The site on aspartate 1-decarboxylase posed a problem of mixed chemistry. A helix and a stretch of strand offered leucine and phenylalanine side chains, with aspartates and lysines scattered around them. A binder had to cover an oily surface while accommodating charges of both signs along its rim.

Target sequence: MLMNMLRSLLKSKIHRATVTGGDVNYIGSITIDKKLMDLVDLWSGEEVLVVDNTNGERLVTYAIEGEENSGVIFMNGAAAHKIKKGDSITIIAFAQSETRIKSKVILVGKDNKFVNFLGE

Starting nanobody sequence: EVQLVESGGGLVQAGGSLRLSCVASGIIIEGHLLAWYRQPPGNERDWVATITNRATAEADSVKGRFTVSRDNAKNTLYLQMNSLEPEDTATYYCWDHEYDIWGQGTLVTVSS

The two are predicted to dock like this:
Amino acid sequence: MLMNMLRSLLKSKIHRATVTGGDVNYIGSITIDKKLMDLVDLWSGEEVLVVDNTNGERLVTYAIEGEENSGVIFMNGAAAHKIKKGDSITIIAFAQSETRIKSKVILVGKDNKFVNFLGE
Amino acid sequence: EVQLVESGGGLVQAGGSLRLSCVASGIIIEGHLLAWYRQPPGNERDWVATITNRATAEADSVKGRFTVSRDNAKNTLYLQMNSLEPEDTATYYCWDHEYDIWGQGTLVTVSS
Repeated sequence: MLMNMLRSLLKSKIHRATVTGGDVNYIGSITIDKKLMDLVDLWSGEEVLVVDNTNGERLVTYAIEGEENSGVIFMNGAAAHKIKKGDSITIIAFAQSETRIKSKVILVGKDNKFVNFLGE
Repeated sequence: EVQLVESGGGLVQAGGSLRLSCVASGIIIEGHLLAWYRQPPGNERDWVATITNRATAEADSVKGRFTVSRDNAKNTLYLQMNSLEPEDTATYYCWDHEYDIWGQGTLVTVSS
């Protein structure tokens, strides 16, 4: 058996989504339109890094499914203190792998609608 | 050799329908993220529709008129195009995300 380095590799990215709301009183997570999650192969409960392009904040949380085709991107719990409605964010998930993987990266536009796949 | 080959394009009157096929050889497309793109004359290649194991999605401009599907047994991706409009005139390409390969395209011309 060859011992290869286990690497944390980009698996899923939703680029430049707009935050649609937040509530500090909810259990910590990020709610994401299910269609977007399906397009990037992101599972409910999967760990995500959220980078706020508007204010430079970044945090780790987990994804939960929002209504399909709603465009929802909602910050639940403590994350809502740092990432606000209207902010532009990038949502990133990694996978552990010994071999290269082909990441799924999407750009979204108005109302968080899918625009196109990006190469990365 | 790995190839994607589109077929089914042609000349059709506005309001008509066409079904495009993309047959893969040298690879198995089951489980892959697959897409249709189109390039109108003199314009950039635009996304049309995508199919994954979990979902399909279509561009707003094809508003329930186009349906993407696949037949894994035939190793083939399809695009059903209904209620065609002159603005749908383009060369249509299939794309396999996993191998990052494109077909050579099939021309669709929609006349008024």

Every structure and outcome described here was computed, and none rests on a binding measurement. Numbering runs sequentially along each chain and follows no antibody scheme.

At the start, the nanobody's L33, T50 and W95 gathered around target F117, while its framework residues W47 and Y37 met target F114 and N116. Its CDR2 loop faced the helix carrying target K35, D38 and L39, and CDR3 faced target K102 to K104. Each step made replacements in the reference, the best design up to that point, and was compared with it.

## Step 1: position 54

R54→E was predicted to impair binding severely. The CDR2 arginine had formed salt bridges with target D38 and D41 and a hydrogen bond to the backbone of target L42. Glutamate brought a negative charge to this acidic patch and could not donate that hydrogen bond, which probably explains why no reliable bound structure emerged. The starting design remained the reference.

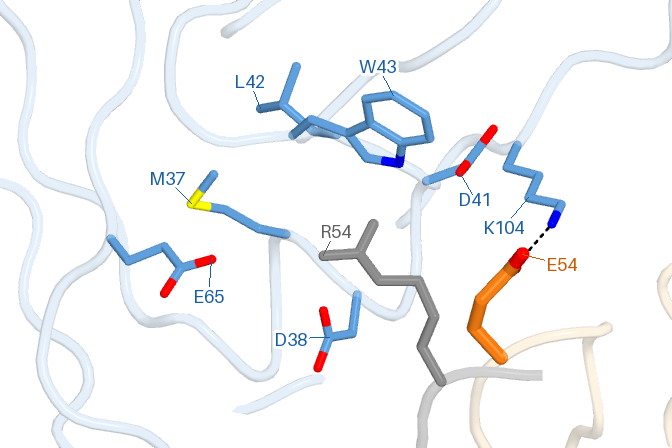
R54→E near target D38, D41 and L42, with the old side chain gray, the new one orange and target residues blue. The close-ups each come from a single predicted structure, whose polar contacts are dashed; the text counts only contacts that most of the models share.

## Step 2: positions 57 and 98

A large predicted impairment of binding followed A57→L + E98→L, and neither was kept. In CDR2, A57 had only grazed target K35 and L39, whereas E98 in CDR3 had formed a salt bridge with target K104. The variant could not be placed with confidence. Removing the charge pair was a plausible cause, but this step could not separate the replacements.

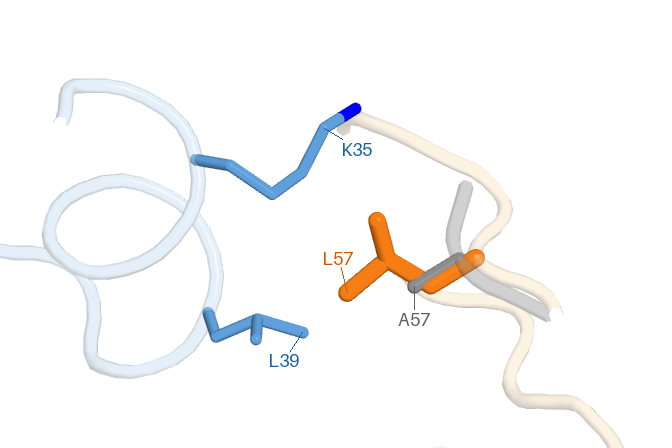
A57→L beside target K35 and L39.

## Step 3: position 50

T50→F was predicted to impair binding greatly and was dropped. The CDR2 threonine had rested against target F117. Another aromatic ring might seem a natural partner for that residue, but the binding arrangement became uncertain, suggesting that the space was too tight for so large a side chain.

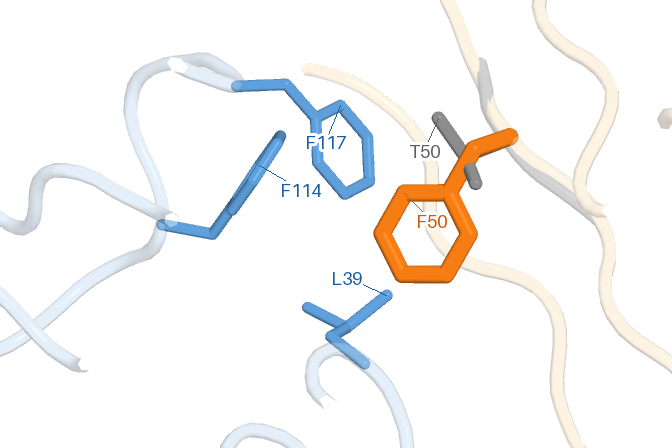
T50→F, laid onto the earlier design's pose, with target L39, F114 and F117.

## Step 4: positions 32 and 33

With H32→N + L33→W, both in CDR1, binding was predicted to improve, and the pair entered the reference. Position 32 had no lasting contact with the target before or after. Tryptophan retained the leucine's contacts with target K104 and F117, reached target D41 and hydrogen-bonded to the backbone of target L39. An indole offers both a broad nonpolar face and an NH donor, which suits a mixed surface. The contacts pointed to W33, although it was not tested alone. The gain came despite the loss of the salt bridge between binder R54 and target D41.

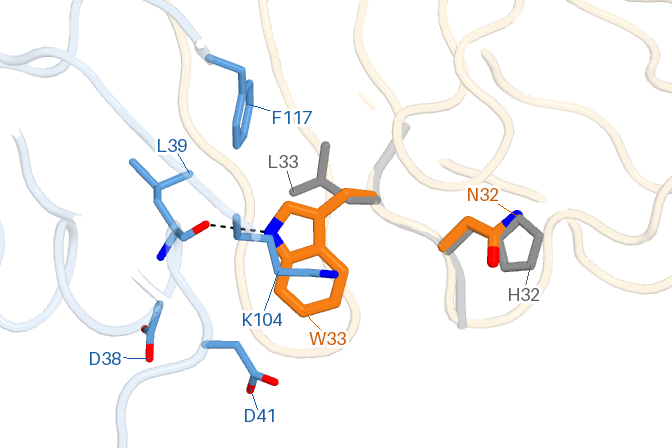
H32→N + L33→W, with target D38, L39, D41, K104 and F117.

## Step 5: positions 54 and 56

R54→L + T56→W was predicted to impair binding heavily, so the reference stood. R54 had still been paired with target D38 and bonded to the target L42 backbone, and leucine could do neither. T56 had hydrogen-bonded to target K35 through its own backbone, a bond that a bulky side chain might disturb indirectly. With no dependable model of the complex, the loss could not be divided between them.

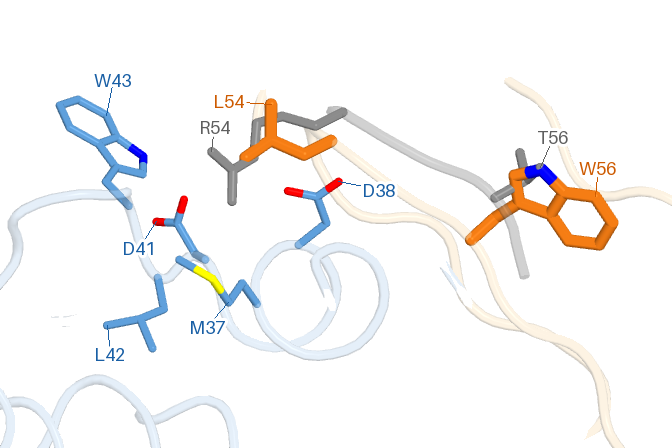
R54→L + T56→W, with target D38, D41, L42 and W43.

## Step 6: positions 54 and 98

For R54→K + E98→T, the prediction was strongly impaired binding, and both were discarded. Lysine preserved the positive charge facing target D38 but lacked arginine's flat group of hydrogen-bond donors. Threonine gave up the salt bridge to target K104. No trustworthy pose was found, and whether lysine alone could stand in for arginine stayed open.

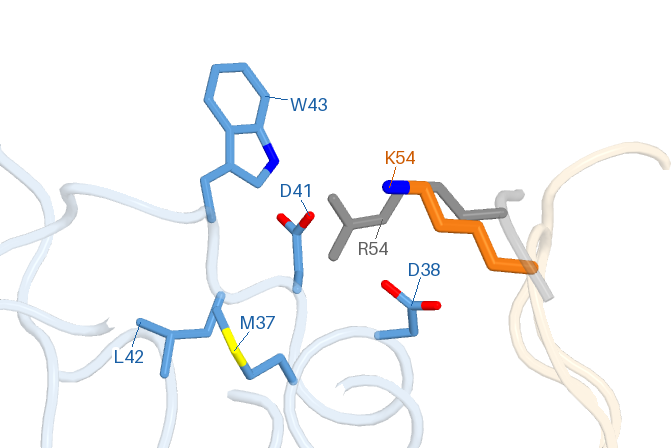
R54→K near target D38, D41 and L42.

## Step 7: position 98

E98→L, made on its own, was predicted to impair binding sharply and was not retained. Leucine offered nothing to the charge of target K104, and the nanobody no longer had a well-defined placement. This supported the importance of the salt bridge. It also meant that losing E98 might have been enough to account for steps 2 and 6, leaving the other replacements in those steps unjudged.

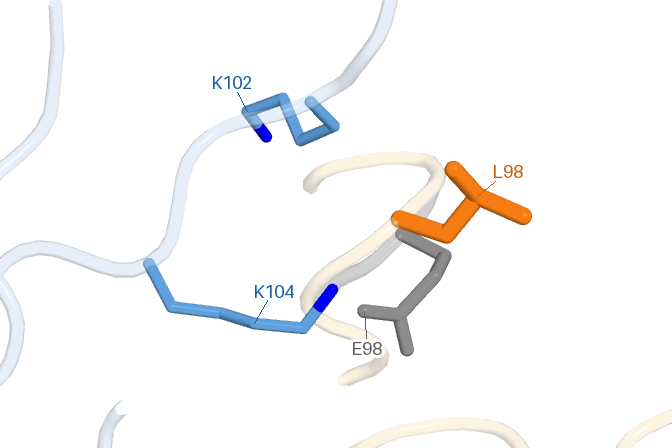
E98→L beside target K102 and K104.

## Step 8: positions 50 and 97

Binding was predicted to be much impaired by T50→S + H97→F, which left the reference unchanged. T50 by then touched target L39 as well as F117, and serine removed its methyl group. H97 in CDR3 had lain against target K102, K104 and F117 and hydrogen-bonded to the target S103 backbone, which a phenylalanine ring cannot do. Either loss could have contributed, and the predicted complex was too uncertain to tell.

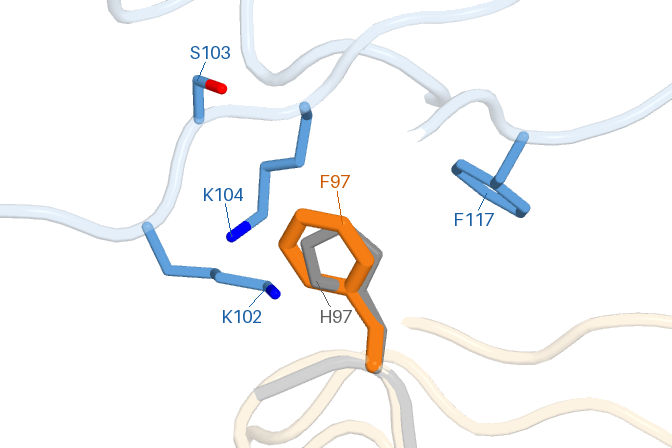
H97→F, laid onto the earlier design's pose, with target K102, S103, K104 and F117.

## Step 9: positions 31 and 33

G31→S + W33→L was predicted to impair binding markedly and was set aside. G31 had made no persistent target contact, while the return to leucine removed the indole that bonded to the target L39 backbone and reached D41. Yet the starting design had bound in the model with L33, so that loss did not fully explain the absence of a credible pose. Replacing the flexible glycine, with N32 now beside it, may also have altered CDR1.

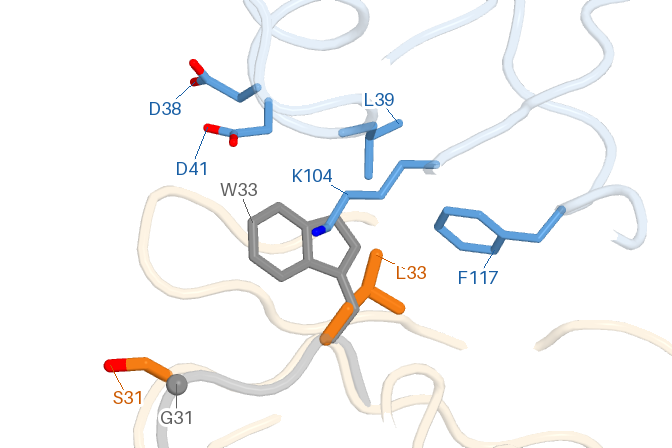
G31→S + W33→L, with target L39, D41, K104 and F117.

## Step 10: positions 56 and 100

The pair T56→W + D100→N was predicted to impair binding substantially and went no further. The T56 backbone had bonded to target K35, and D100 in CDR3 had only brushed target K102. The variant had no reliable placement, and these contacts gave no clear reason. Its sharing W56 with step 5 cast suspicion on bulk there, though removing a negative charge near a target lysine could also have mattered.

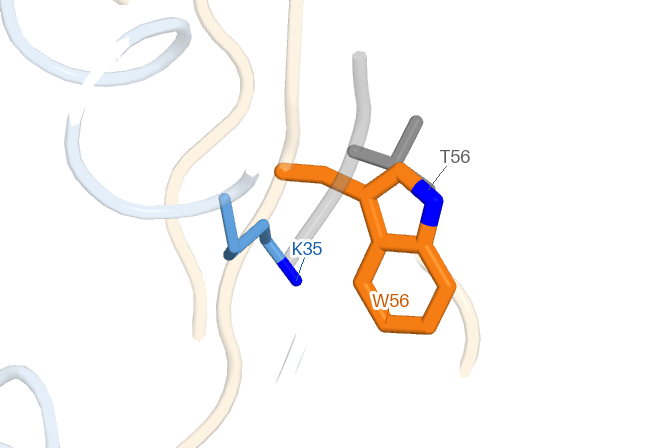
T56→W beside target K35.

## Step 11: position 50

T50→V was predicted to improve binding and became part of the reference. Valine has nearly the shape of threonine, with a methyl in place of the hydroxyl. It stayed against target F117 but no longer touched L39, while binder H97 gained a backbone hydrogen bond to target K102. Taken with the phenylalanine result, this suggested a preference for a compact nonpolar side chain, although the direct contacts alone did not explain the gain.

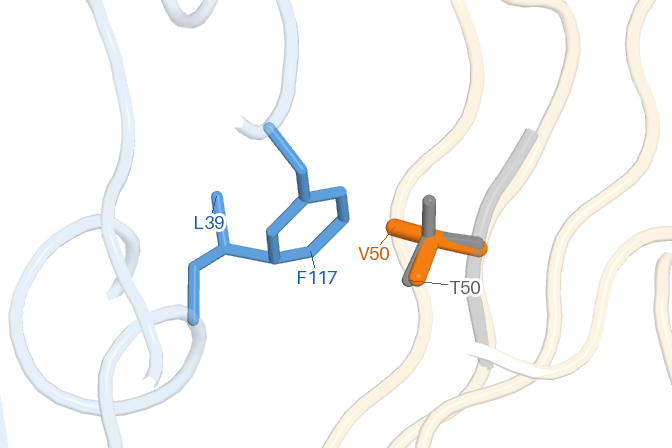
T50→V with target L39 and F117.

## Step 12: positions 55 and 57

A55→S + A57→L was predicted to improve binding greatly, and both were carried forward. Serine maintained the alanine's contact with target D38 and added a hydrogen bond to it. Where A57 had merely skimmed target K35, leucine settled against K35, L39 and F114, apparently filling space between helix and strand. Nearby, binder V50 gained contact with target L39 and F114, and binder W47 hydrogen-bonded to the target V115 backbone.

Both replacements made useful-looking contacts, so neither could take sole credit. L57 had also appeared in step 2, where its effect was probably masked by E98→L.

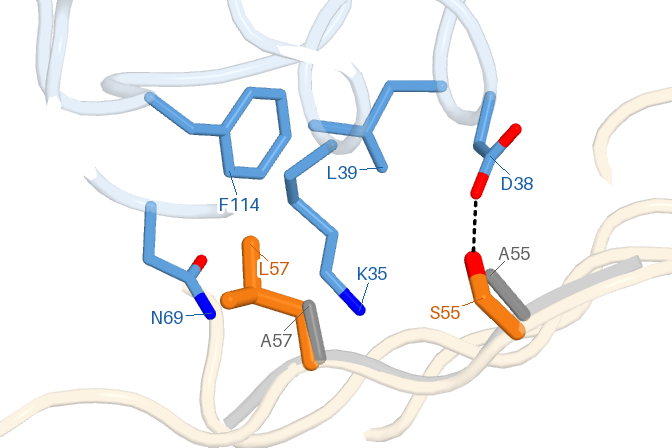
A55→S + A57→L, with target K35, D38, L39 and F114.

## Step 13: positions 33 and 57

W33→F + L57→M was predicted to impair binding, and the reference was retained. Phenylalanine touched the same target residues as tryptophan, L39, D41, K104 and F117, but lacked the donor for the L39 backbone. Methionine likewise still met target K35, L39 and F114. Elsewhere, binder V50 lost touch with target F114, and binder S55 no longer lay closely against D38. The missing hydrogen bond, a looser fit or both could explain the decline.

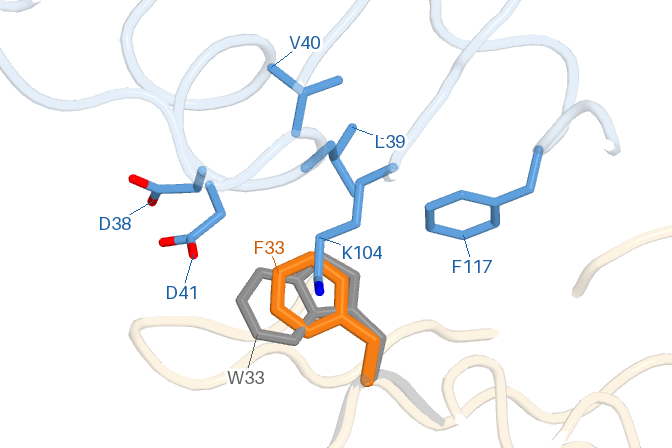
W33→F with target L39, D41, K104 and F117.

## Step 14: positions 33 and 57

The prediction for W33→M + L57→V was a severe impairment of binding, and neither was adopted. Methionine lacked both the ring surface that had covered target F117 and the donor for the L39 backbone. Valine had less reach toward target K35, L39 and F114. The complex could not be modelled with confidence, perhaps because both sides of target L39 were now less well covered.

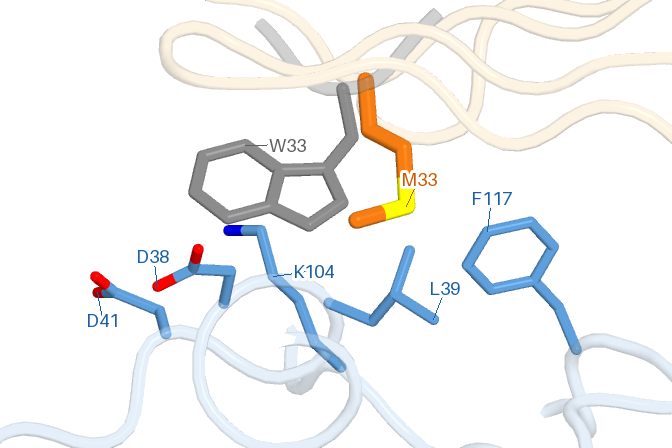
W33→M with target L39, D41, K104 and F117.

## Step 15: positions 57 and 100

L57→D + D100→M was predicted to impair binding badly and was rejected. Aspartate might have paired with target K35, but it also put a charge where leucine had covered target L39 and F114. Methionine removed the negative charge at the fringe of target K102. No convincing pose remained. Burying a carboxylate on an oily surface seemed the likelier cause, though it was not isolated.

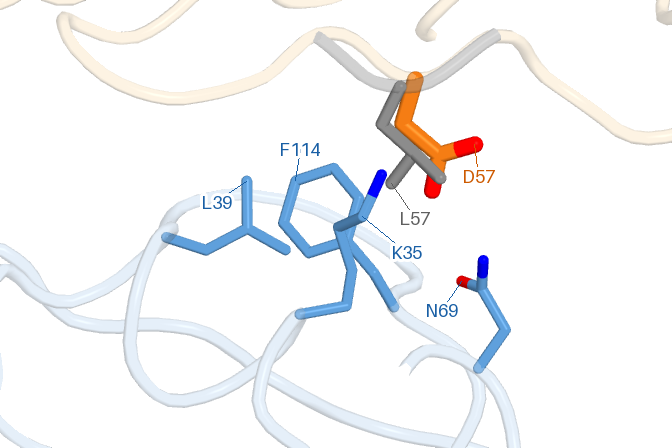
L57→D with target K35, L39 and F114.

## Step 16: positions 55 and 97

With S55→K + H97→V came a large predicted impairment of binding, and the reference held. Lysine exchanged the serine's hydrogen bond for a salt bridge with target D38, but also came close to the like charge of target K34. Valine touched only target K104, losing the histidine's contact with F117 and its hydrogen bonds to K102 and S103. The nanobody shifted, breaking the bonds from its W33 and W47 to the target backbone and the contact between its V50 and target L39. The new salt bridge evidently did not compensate.

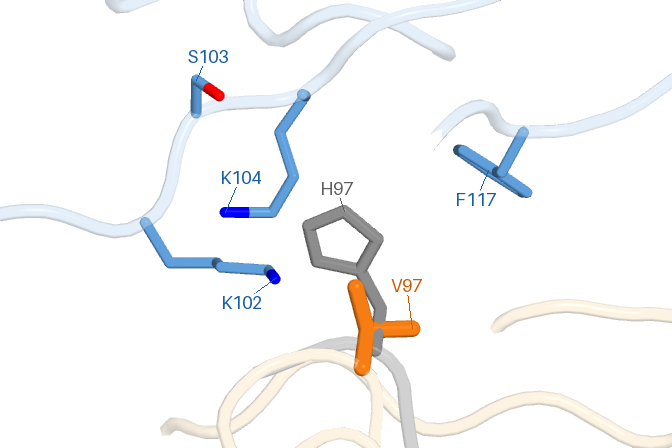
H97→V with target K102, S103, K104 and F117.

## What the predictions favored

The best design was the reference from step 12, carrying H32→N + L33→W + T50→V + A55→S + A57→L. It was predicted to bind far better than the start, with a confidently modelled interface.

Final nanobody sequence: EVQLVESGGGLVQAGGSLRLSCVASGIIIEGNWLAWYRQPPGNERDWVAVITNRSTLEADSVKGRFTVSRDNAKNTLYLQMNSLEPEDTATYYCWDHEYDIWGQGTLVTVSS

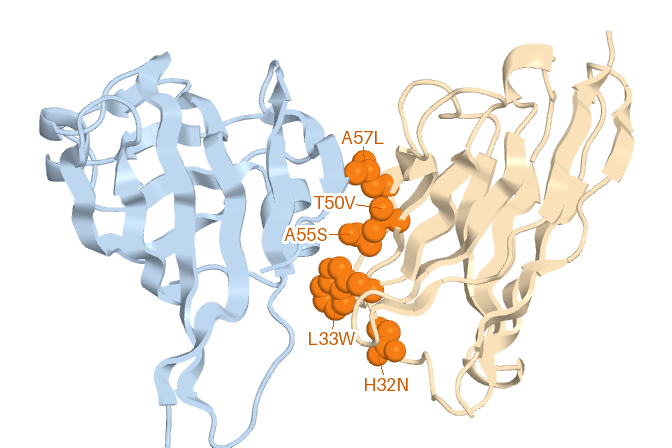
The final complex, with the target pale blue, the binder pale orange and side chains that differ from the start shown as orange spheres.

The predictions favored close coverage of target L39, F114 and F117. On the binder, that meant a large ring with a hydrogen-bond donor at 33, a compact nonpolar side chain at 50 and a leucine at 57. The binder's W47, T52 and W95 completed this cover, and its Y37 bonded to target N116, though none of these was varied.

Around the rim, they favored matched polar groups: arginine at 54 for target D38 and D41, a small hydroxyl at 55 for D38, histidine at 97 along target K102 to K104, and glutamate at 98 for K104. The binder's T56 backbone bonded to target K35, and its untested D60 paired with target K113.

The clearest things to avoid, each tested alone, were a negative charge at 54, an aromatic ring at 50 and a nonpolar replacement for E98. Paired replacements argued more tentatively against smaller side chains at 33, a shorter or charged one at 57, lysine at 55, tryptophan at 56, and the loss of H97 or D100.